The target is a DUF305 domain-containing protein from a Pseudonocardiales bacterium: MSRPATDPGSPVQPESPGTLAEAQHAVASCRPAPTALLSEWLAYHQRSAAWYAEVAEIDRGHHHEALAMAEQHRELAKKIKTQISAQRPIGEEDRG

The starting design is an 82-residue minibinder: MSLEEVRRELEEIKRSVERNPGNLEEGLRRMREILERNPGDAYDLVFDLFAYLDDNYVQMPEVFELLDKAQKVMIEFKDRNQ

A model of the two together, with the target as the first chain:
């Protein structure tokens, strides 16, 4: 069966990584631009956390490291969710 | 070096970077030196500090390559010493 192969403009995303090194490469390859929307950063951290959590059960020699990275990406996703909620206040002035 | 001494030195590195993010590269170098002197015992503690630093600086584009390189070095270090 042919793969659904092409989504022009999408970041290159390898299939599910099987090692911590593969996960690190995939995560780095998908990092948004610094000016990306908070929603894009949220999706990135949520996806990264899921990859590291999955790898933690596959690459047992790096179990601790994968869980540590998964936890940190989950914490960043949580902070960003809070920031998104805070950006909705009416009357917030332009900070420049 | 005991694990207590490792924790103390890692805390000093953490405070140094928090005080001045320009110290990040030196901090990562000091962490690597701790690993080299304590290759089985300190690894998880050093990696936990790395993860904390990565979390706090991941949105600073000037350090992306530094943090990515440090992670690769730590992964390779563990693979060499297993």
């Amino acid at each position: 069966m042919s793969r659904p192969a092409t989504d022009p403009g999408s970041p290159v995303q390898p299939e599910s990584p099987g090692t911590l090194a593969e996960a690190q490469h995939a995560v780095a390859s998908c990092r948004p631009a610094p000016t990306a929307l908070l929603s894009e950063w949220l999706a990135y951290h949520q996806r990264s956390a899921a990859w590291y959590a999955e790898v933690a059960e596959i690459d047992r020699g790096h179990h601790h490291e994968a869980l540590a990275m998964a936890e940190q990406h989950r914490e960043l996703a949580k902070k960003i969710k809070t920031q998104i909620s805070a950006q909705r206040p009416i009357g917030e002035e332009d900070r420049g | 070096m005991s694990l207590e001494e490792v924790r103390r030195e890692l805390e000093e590195i953490k405070r140094s970077v928090e005080r001045n993010p320009g110290n990040l590269e030196e901090g990562l170098r000091r962490m690597r030196e701790i690993l080299e002197r304590n290759p089985g015992d300190a690894y998880d503690l050093v990696f936990d500090l790395f993860a904390y630093l990565d979390d706090n600086y991941v949105q600073m584009p000037e350090v992306f390559e530094l943090l990515d390189k440090a992670q690769k070095v730590m992964i390779e270090f563990k693979d060499r010493n297993q």

The site is mostly helical. The binder's third helix lies along the target from His64 to Leu76, while its fourth reaches target Leu20 and Gln24 and loop residues including Arg31 and His62. All structures and binding effects here are computed, and none has been tested experimentally. Each design is ranked against the baseline, the best design so far.

Problem: Binder Phe64, in the fourth helix, rests against target Arg31. What does F64W do?

Solution: The design is a better predicted binder and becomes the baseline. Trp64 keeps the contact with target Arg31 and adds Pro34 and Trp41, so its larger ring probably helps by covering more surface.

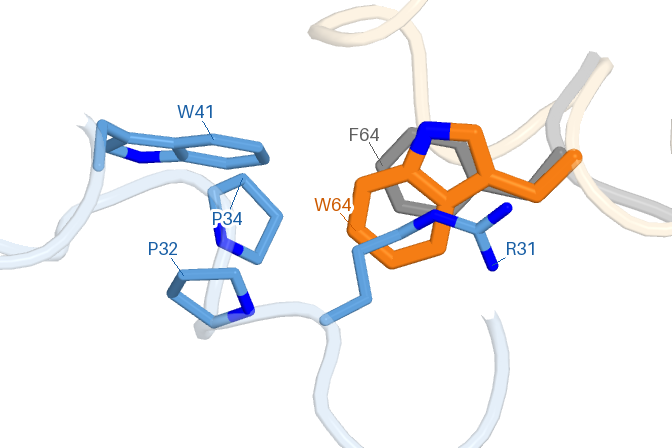
F64W, with the old side chain gray, the new one orange, and target Arg31, Pro32, Pro34 and Trp41 blue. Throughout, dashed lines are the polar contacts of just the one model drawn; some don't hold up in repeat predictions, and the text doesn't count them.

Problem: Binder Asn56, in the third helix, has no consistent contact with the target. How does N56R fare?

Solution: This substitution is expected to help, and it is carried forward. Arg56 has no consistent partner either, so contacts do not explain the gain. Arginine's greater preference for helices may contribute.

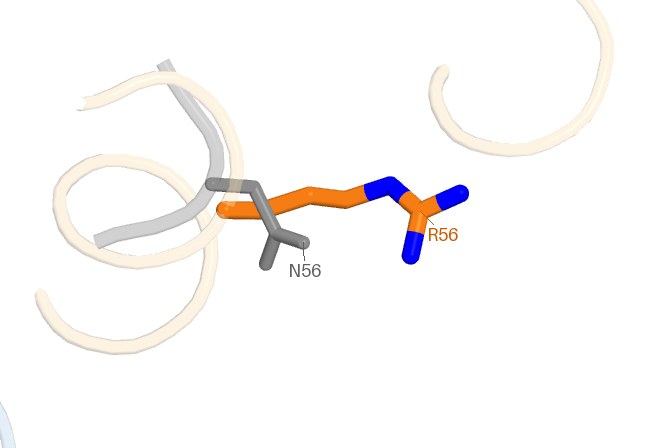
N56R, with no target residue close enough to draw.

Problem: Binder Phe47, in the third helix, lies against target Glu65 and Met69. What happens with F47R?

Solution: The design is expected to be a far weaker binder, and it cannot be placed reliably on the target. Arginine could in principle pair with Glu65, but a nonpolar ring likely suits Met69 much better.

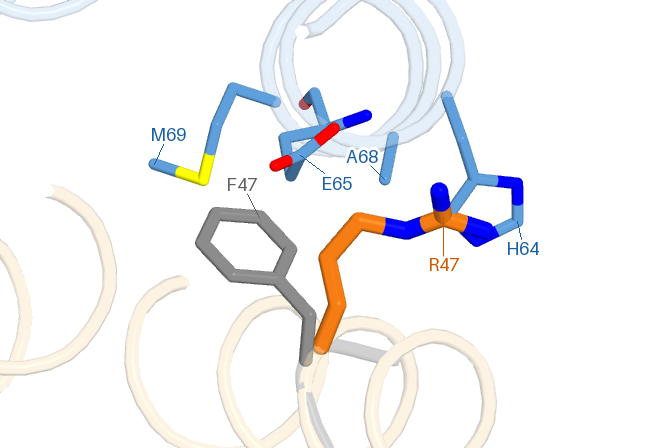
F47R overlaid on the baseline pose, near target Glu65, Ala68 and Met69.

Problem: Binder Asp44, in the third helix, touches target His64 and sits near Glu65, another negative charge. What comes of D44Q?

Solution: It is expected to hurt badly, leaving the binding arrangement uncertain. Any relief from charge repulsion seems outweighed by losing aspartate beside the histidine.

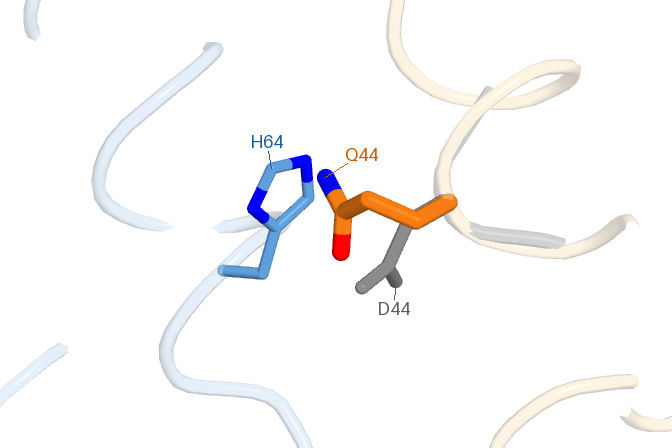
D44Q overlaid on the baseline pose, near target His64.

Problem: What if D44T puts threonine in place of binder Asp44, against target His64?

Solution: This is a much poorer predicted binder, with no dependable placement. A short polar side chain apparently cannot stand in for aspartate.

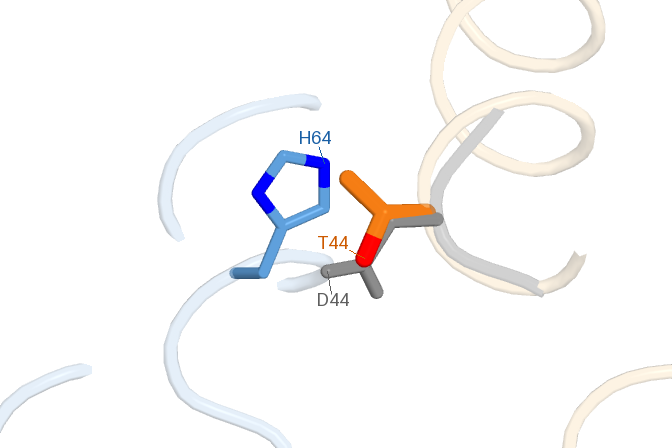
D44T overlaid on the baseline pose, near target His64.

Problem: Binder Asp55, in the third helix, touches target Gln72 and Leu76 and forms a salt bridge with target Lys79. What does D55V do?

Solution: The design is expected to be a far stronger binder and becomes the baseline. Val55 gives up the salt bridge and nestles against target Gln72, His73 and Leu76, a patch that probably prefers a nonpolar partner to a partly buried charge. Elsewhere, binder Ala51, Tyr52 and Val58 gain contacts with target Met69, Gln72 and Arg31, respectively. Binder Val58 leaves target Leu76, and binder Trp64 leaves target Pro34 and Trp41.

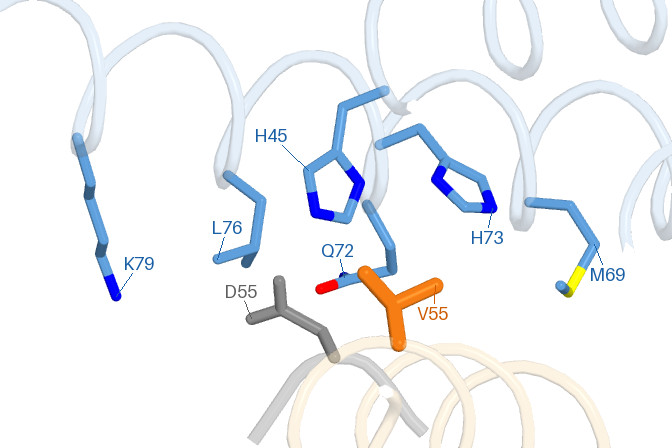
D55V among target Gln72, His73, Leu76 and Lys79.

Problem: Binder Asp44 still touches target His64. How does D44H compare?

Solution: A far weaker binder is expected, and no convincing complex emerges. Histidine is bulkier and mostly neutral, so it may miss an attraction that aspartate provides.

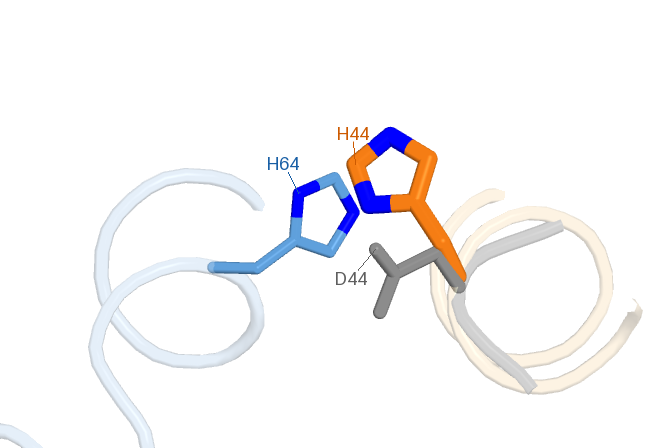
D44H overlaid on the baseline pose, near target His64.

Problem: With Val55 now in the binder, what does D44Q do at the position facing target His64?

Solution: It is again expected to hurt greatly. The binder sits differently, with its Gln44 hydrogen bonding to target Gln24. This suggests that aspartate helps set the baseline's orientation.

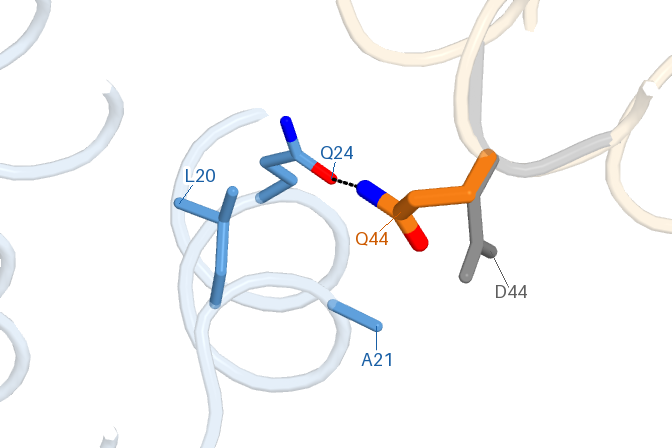
D44Q near target Leu20, Ala21 and Gln24, with the baseline overlaid on the new pose.

Problem: The binder's last residue, Gln82, hydrogen bonds to the backbone of target Gly61. What follows from Q82L?

Solution: The result is a far poorer predicted binder. It adopts another pose, in which Leu82 finds no lasting target contact. Leucine's side chain cannot form the hydrogen bond, which may help anchor this end.

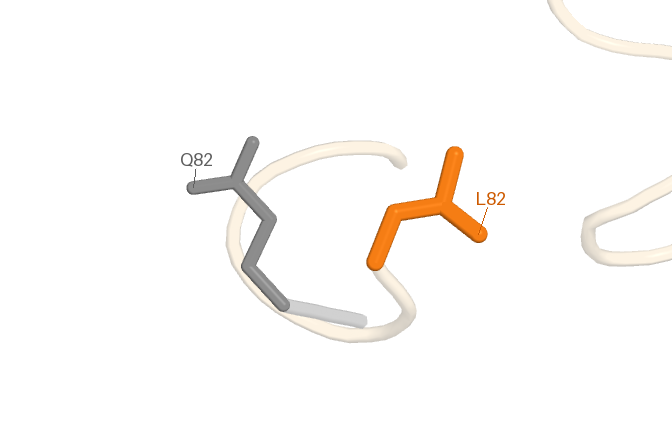
Q82L, with the baseline overlaid on the new pose and no target residue close enough to draw.

Problem: Binder Gln59, in the loop between the third and fourth helices, leans on target Trp41. How does Q59E fare?

Solution: Predicted binding is about the same, and the baseline keeps Gln59. Glu59 also touches Trp41, so the shape these side chains share may matter more than charge.

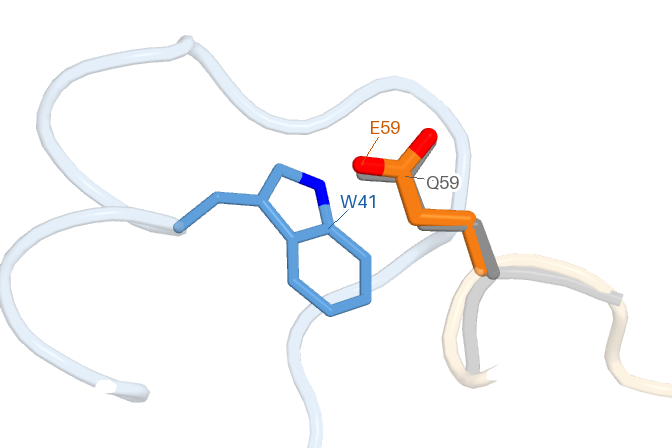
Q59E beside target Trp41.

Problem: Binder Gln71, in the fourth helix, touches target Gln24. What is the effect of Q71E?

Solution: The design is expected to be a much weaker binder, and its position on the target is unresolved. Shape hardly changes, so the likely cost is burying a charge or losing the amide's hydrogen bond donor.

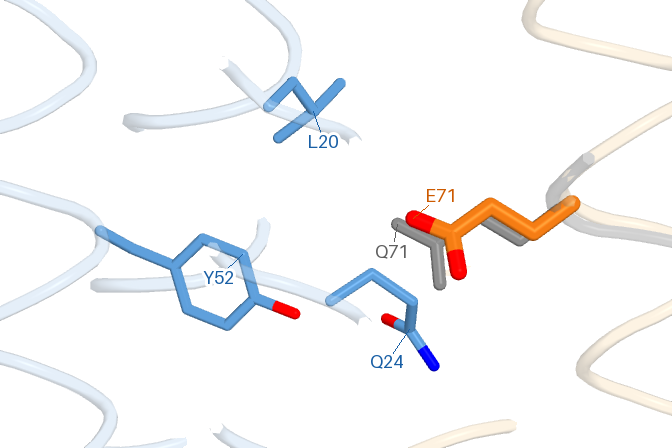
Q71E overlaid on the baseline pose, near target Leu20, Gln24 and Tyr52.

Problem: The binder's own Tyr52, in the third helix, lies against target Gln72. What about Y52S?

Solution: This substitution is expected to hurt severely, and no trustworthy pose results. Serine is probably too small to cover the surface that the ring does.

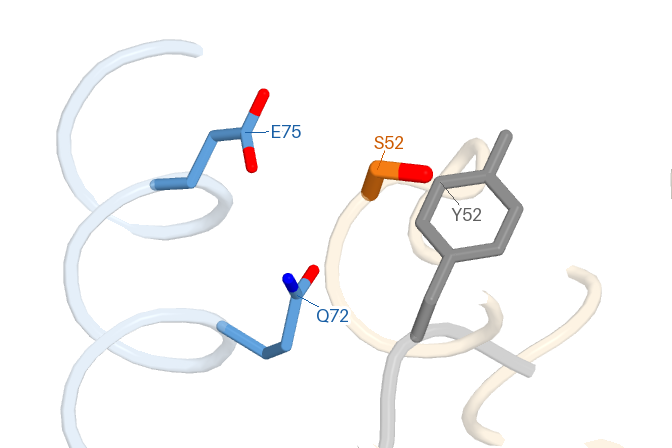
Y52S overlaid on the baseline pose, near target Gln72 and Glu75.

Problem: Binder Val58, in the connecting loop, tucks against target Arg31, Trp41 and Tyr44. What does V58K do?

Solution: It gives a far poorer predicted binder with no clear placement. A compact nonpolar group likely fits these aromatic rings better, and lysine would bring positive charge close to Arg31.

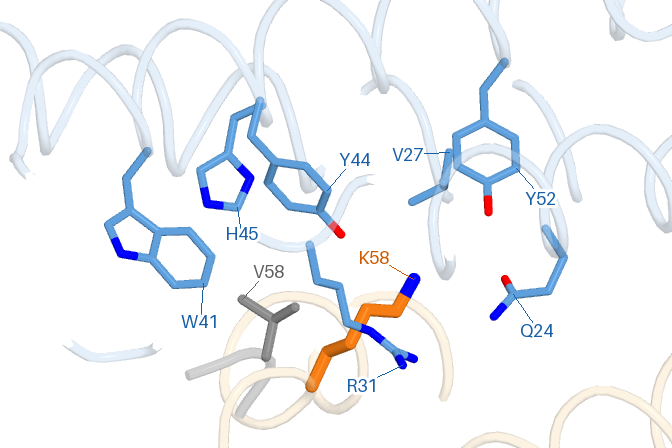
V58K overlaid on the baseline pose, near target Arg31, Trp41 and Tyr44.

Problem: Binder Ile75, in the fourth helix, meets target Leu20. How does I75D compare?

Solution: The design is expected to be a weaker binder. Its pose shifts and Asp75 touches target His25, plausibly because a carboxylate is a poor partner for leucine. Binder Phe47 gains target Leu20 and Ala21, binder Asp44 trades target His64 for a hydrogen bond to His62, and binder Tyr43 loses target Glu65.

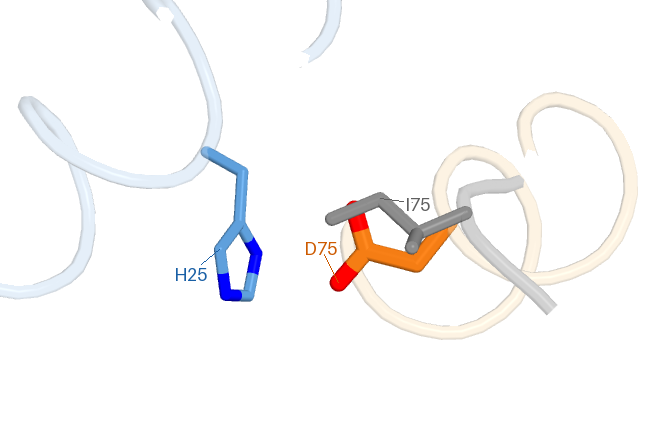
I75D near target His25, with the baseline overlaid on the new pose.

Problem: Binder Tyr43, in the third helix, both touches and hydrogen bonds to target Glu65. What happens with Y43F?

Solution: This is a much poorer predicted binder, lacking a reliable pose. Only the hydroxyl is removed, which points to its hydrogen bond as an important anchor.

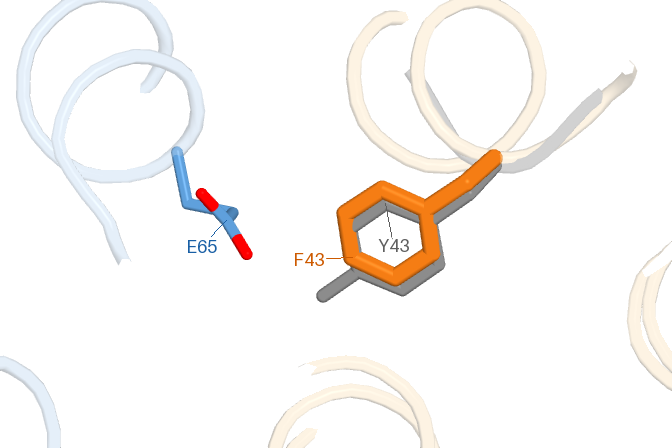
Y43F overlaid on the baseline pose, near target Glu65.

Problem: What if D44Y replaces binder Asp44, next to target His64, with an aromatic residue?

Solution: A far weaker binder is expected. The pose shifts, placing the new tyrosine against target Glu65 and Met69. Binder Asp48 loses its hydrogen bond to target His64, and binder Val58 parts from target Arg31 and Tyr44. As with glutamine, threonine and histidine, the missing carboxylate may be the cause.

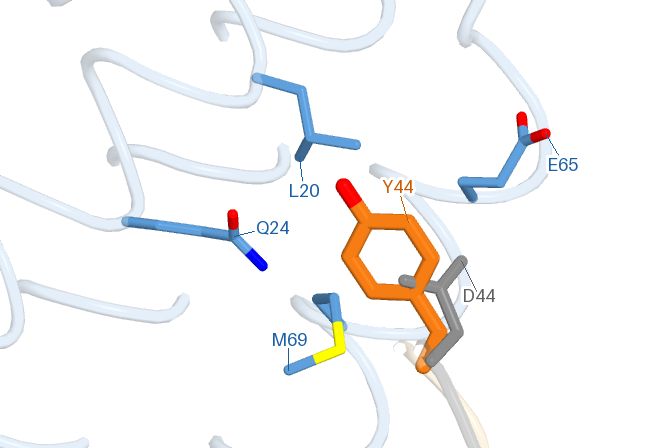
D44Y near target Glu65 and Met69, with the baseline overlaid on the new pose.

Problem: Binder Ala51, in the third helix, sits against target Ala68 and Met69. What comes of A51G?

Solution: The substitution is expected to hurt a great deal, leaving the complex poorly defined. Glycine removes a methyl group from the interface and may also loosen the helix.

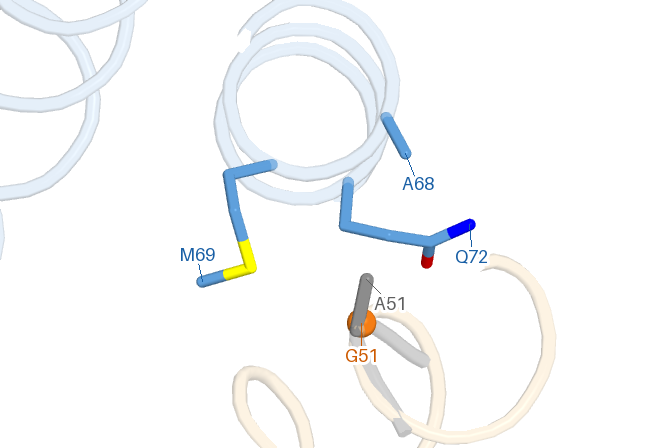
A51G overlaid on the baseline pose, near target Ala68, Met69 and Gln72.

Problem: Binder Phe47 contacts target Glu65 and Met69. How does F47K fare?

Solution: The design is a far poorer predicted binder and has no convincing placement. Like arginine, lysine offers a positive charge that apparently cannot make up for the lost ring.

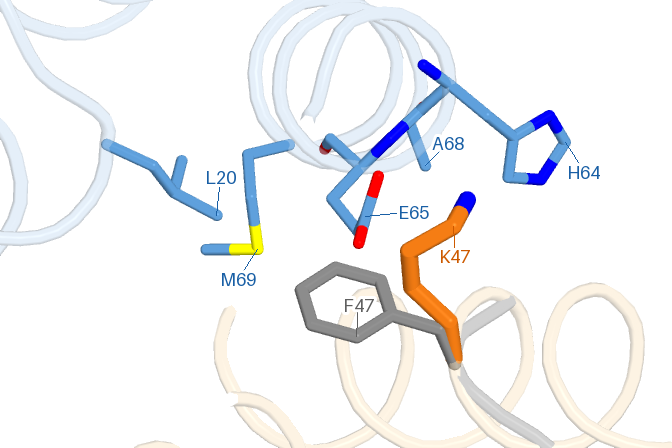
F47K overlaid on the baseline pose, near target Glu65, Ala68 and Met69.

The best design overall is F64W+N56R+D55V, a far better predicted binder than the start: MSLEEVRRELEEIKRSVERNPGNLEEGLRRMREILERNPGDAYDLVFDLFAYLDVRYVQMPEVWELLDKAQKVMIEFKDRNQ

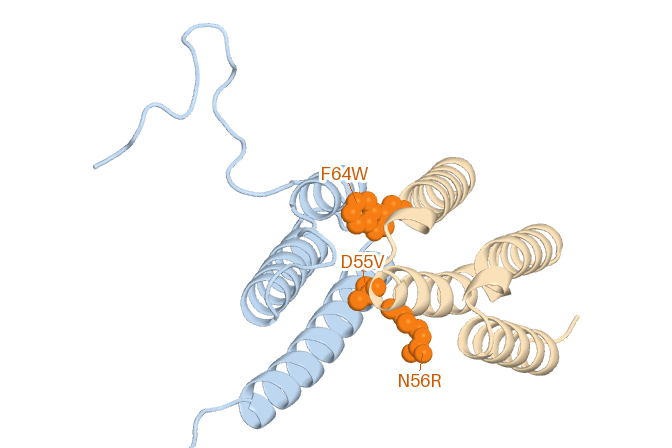
The final complex, with the target pale blue, the binder pale orange and the substituted side chains as orange spheres.

The predictions favor a nonpolar strip on the binder's third helix: an aromatic ring at 47 and alanine at 51 against target Met69, then valine at 55 against target Leu76. Around it, they favor binder Tyr43 with its hydroxyl on target Glu65, binder Asp44 beside target His64, and binder Tyr52 over target Gln72. Arginine is favored at binder position 56 despite having no steady partner.

Further along the binder, the preferences are compact Val58, large aromatic Trp64, neutral Gln71, hydrophobic Ile75 and hydrogen-bonding Gln82, while position 59 accepts glutamine or glutamate. Binder Asp48, Asp68, Lys78 and Asp79 also make polar contacts in the modeled complex, though no substitution tests them.

The predictions argue against putting charge at binder positions 47, 58, 71 or 75, trimming the side chains at 43, 51 or 52, and replacing Asp44 or Gln82. They also caution against choosing a residue just for a nearby opposite charge, since at both 47 and 55 the nonpolar side chain is expected to bind this target better.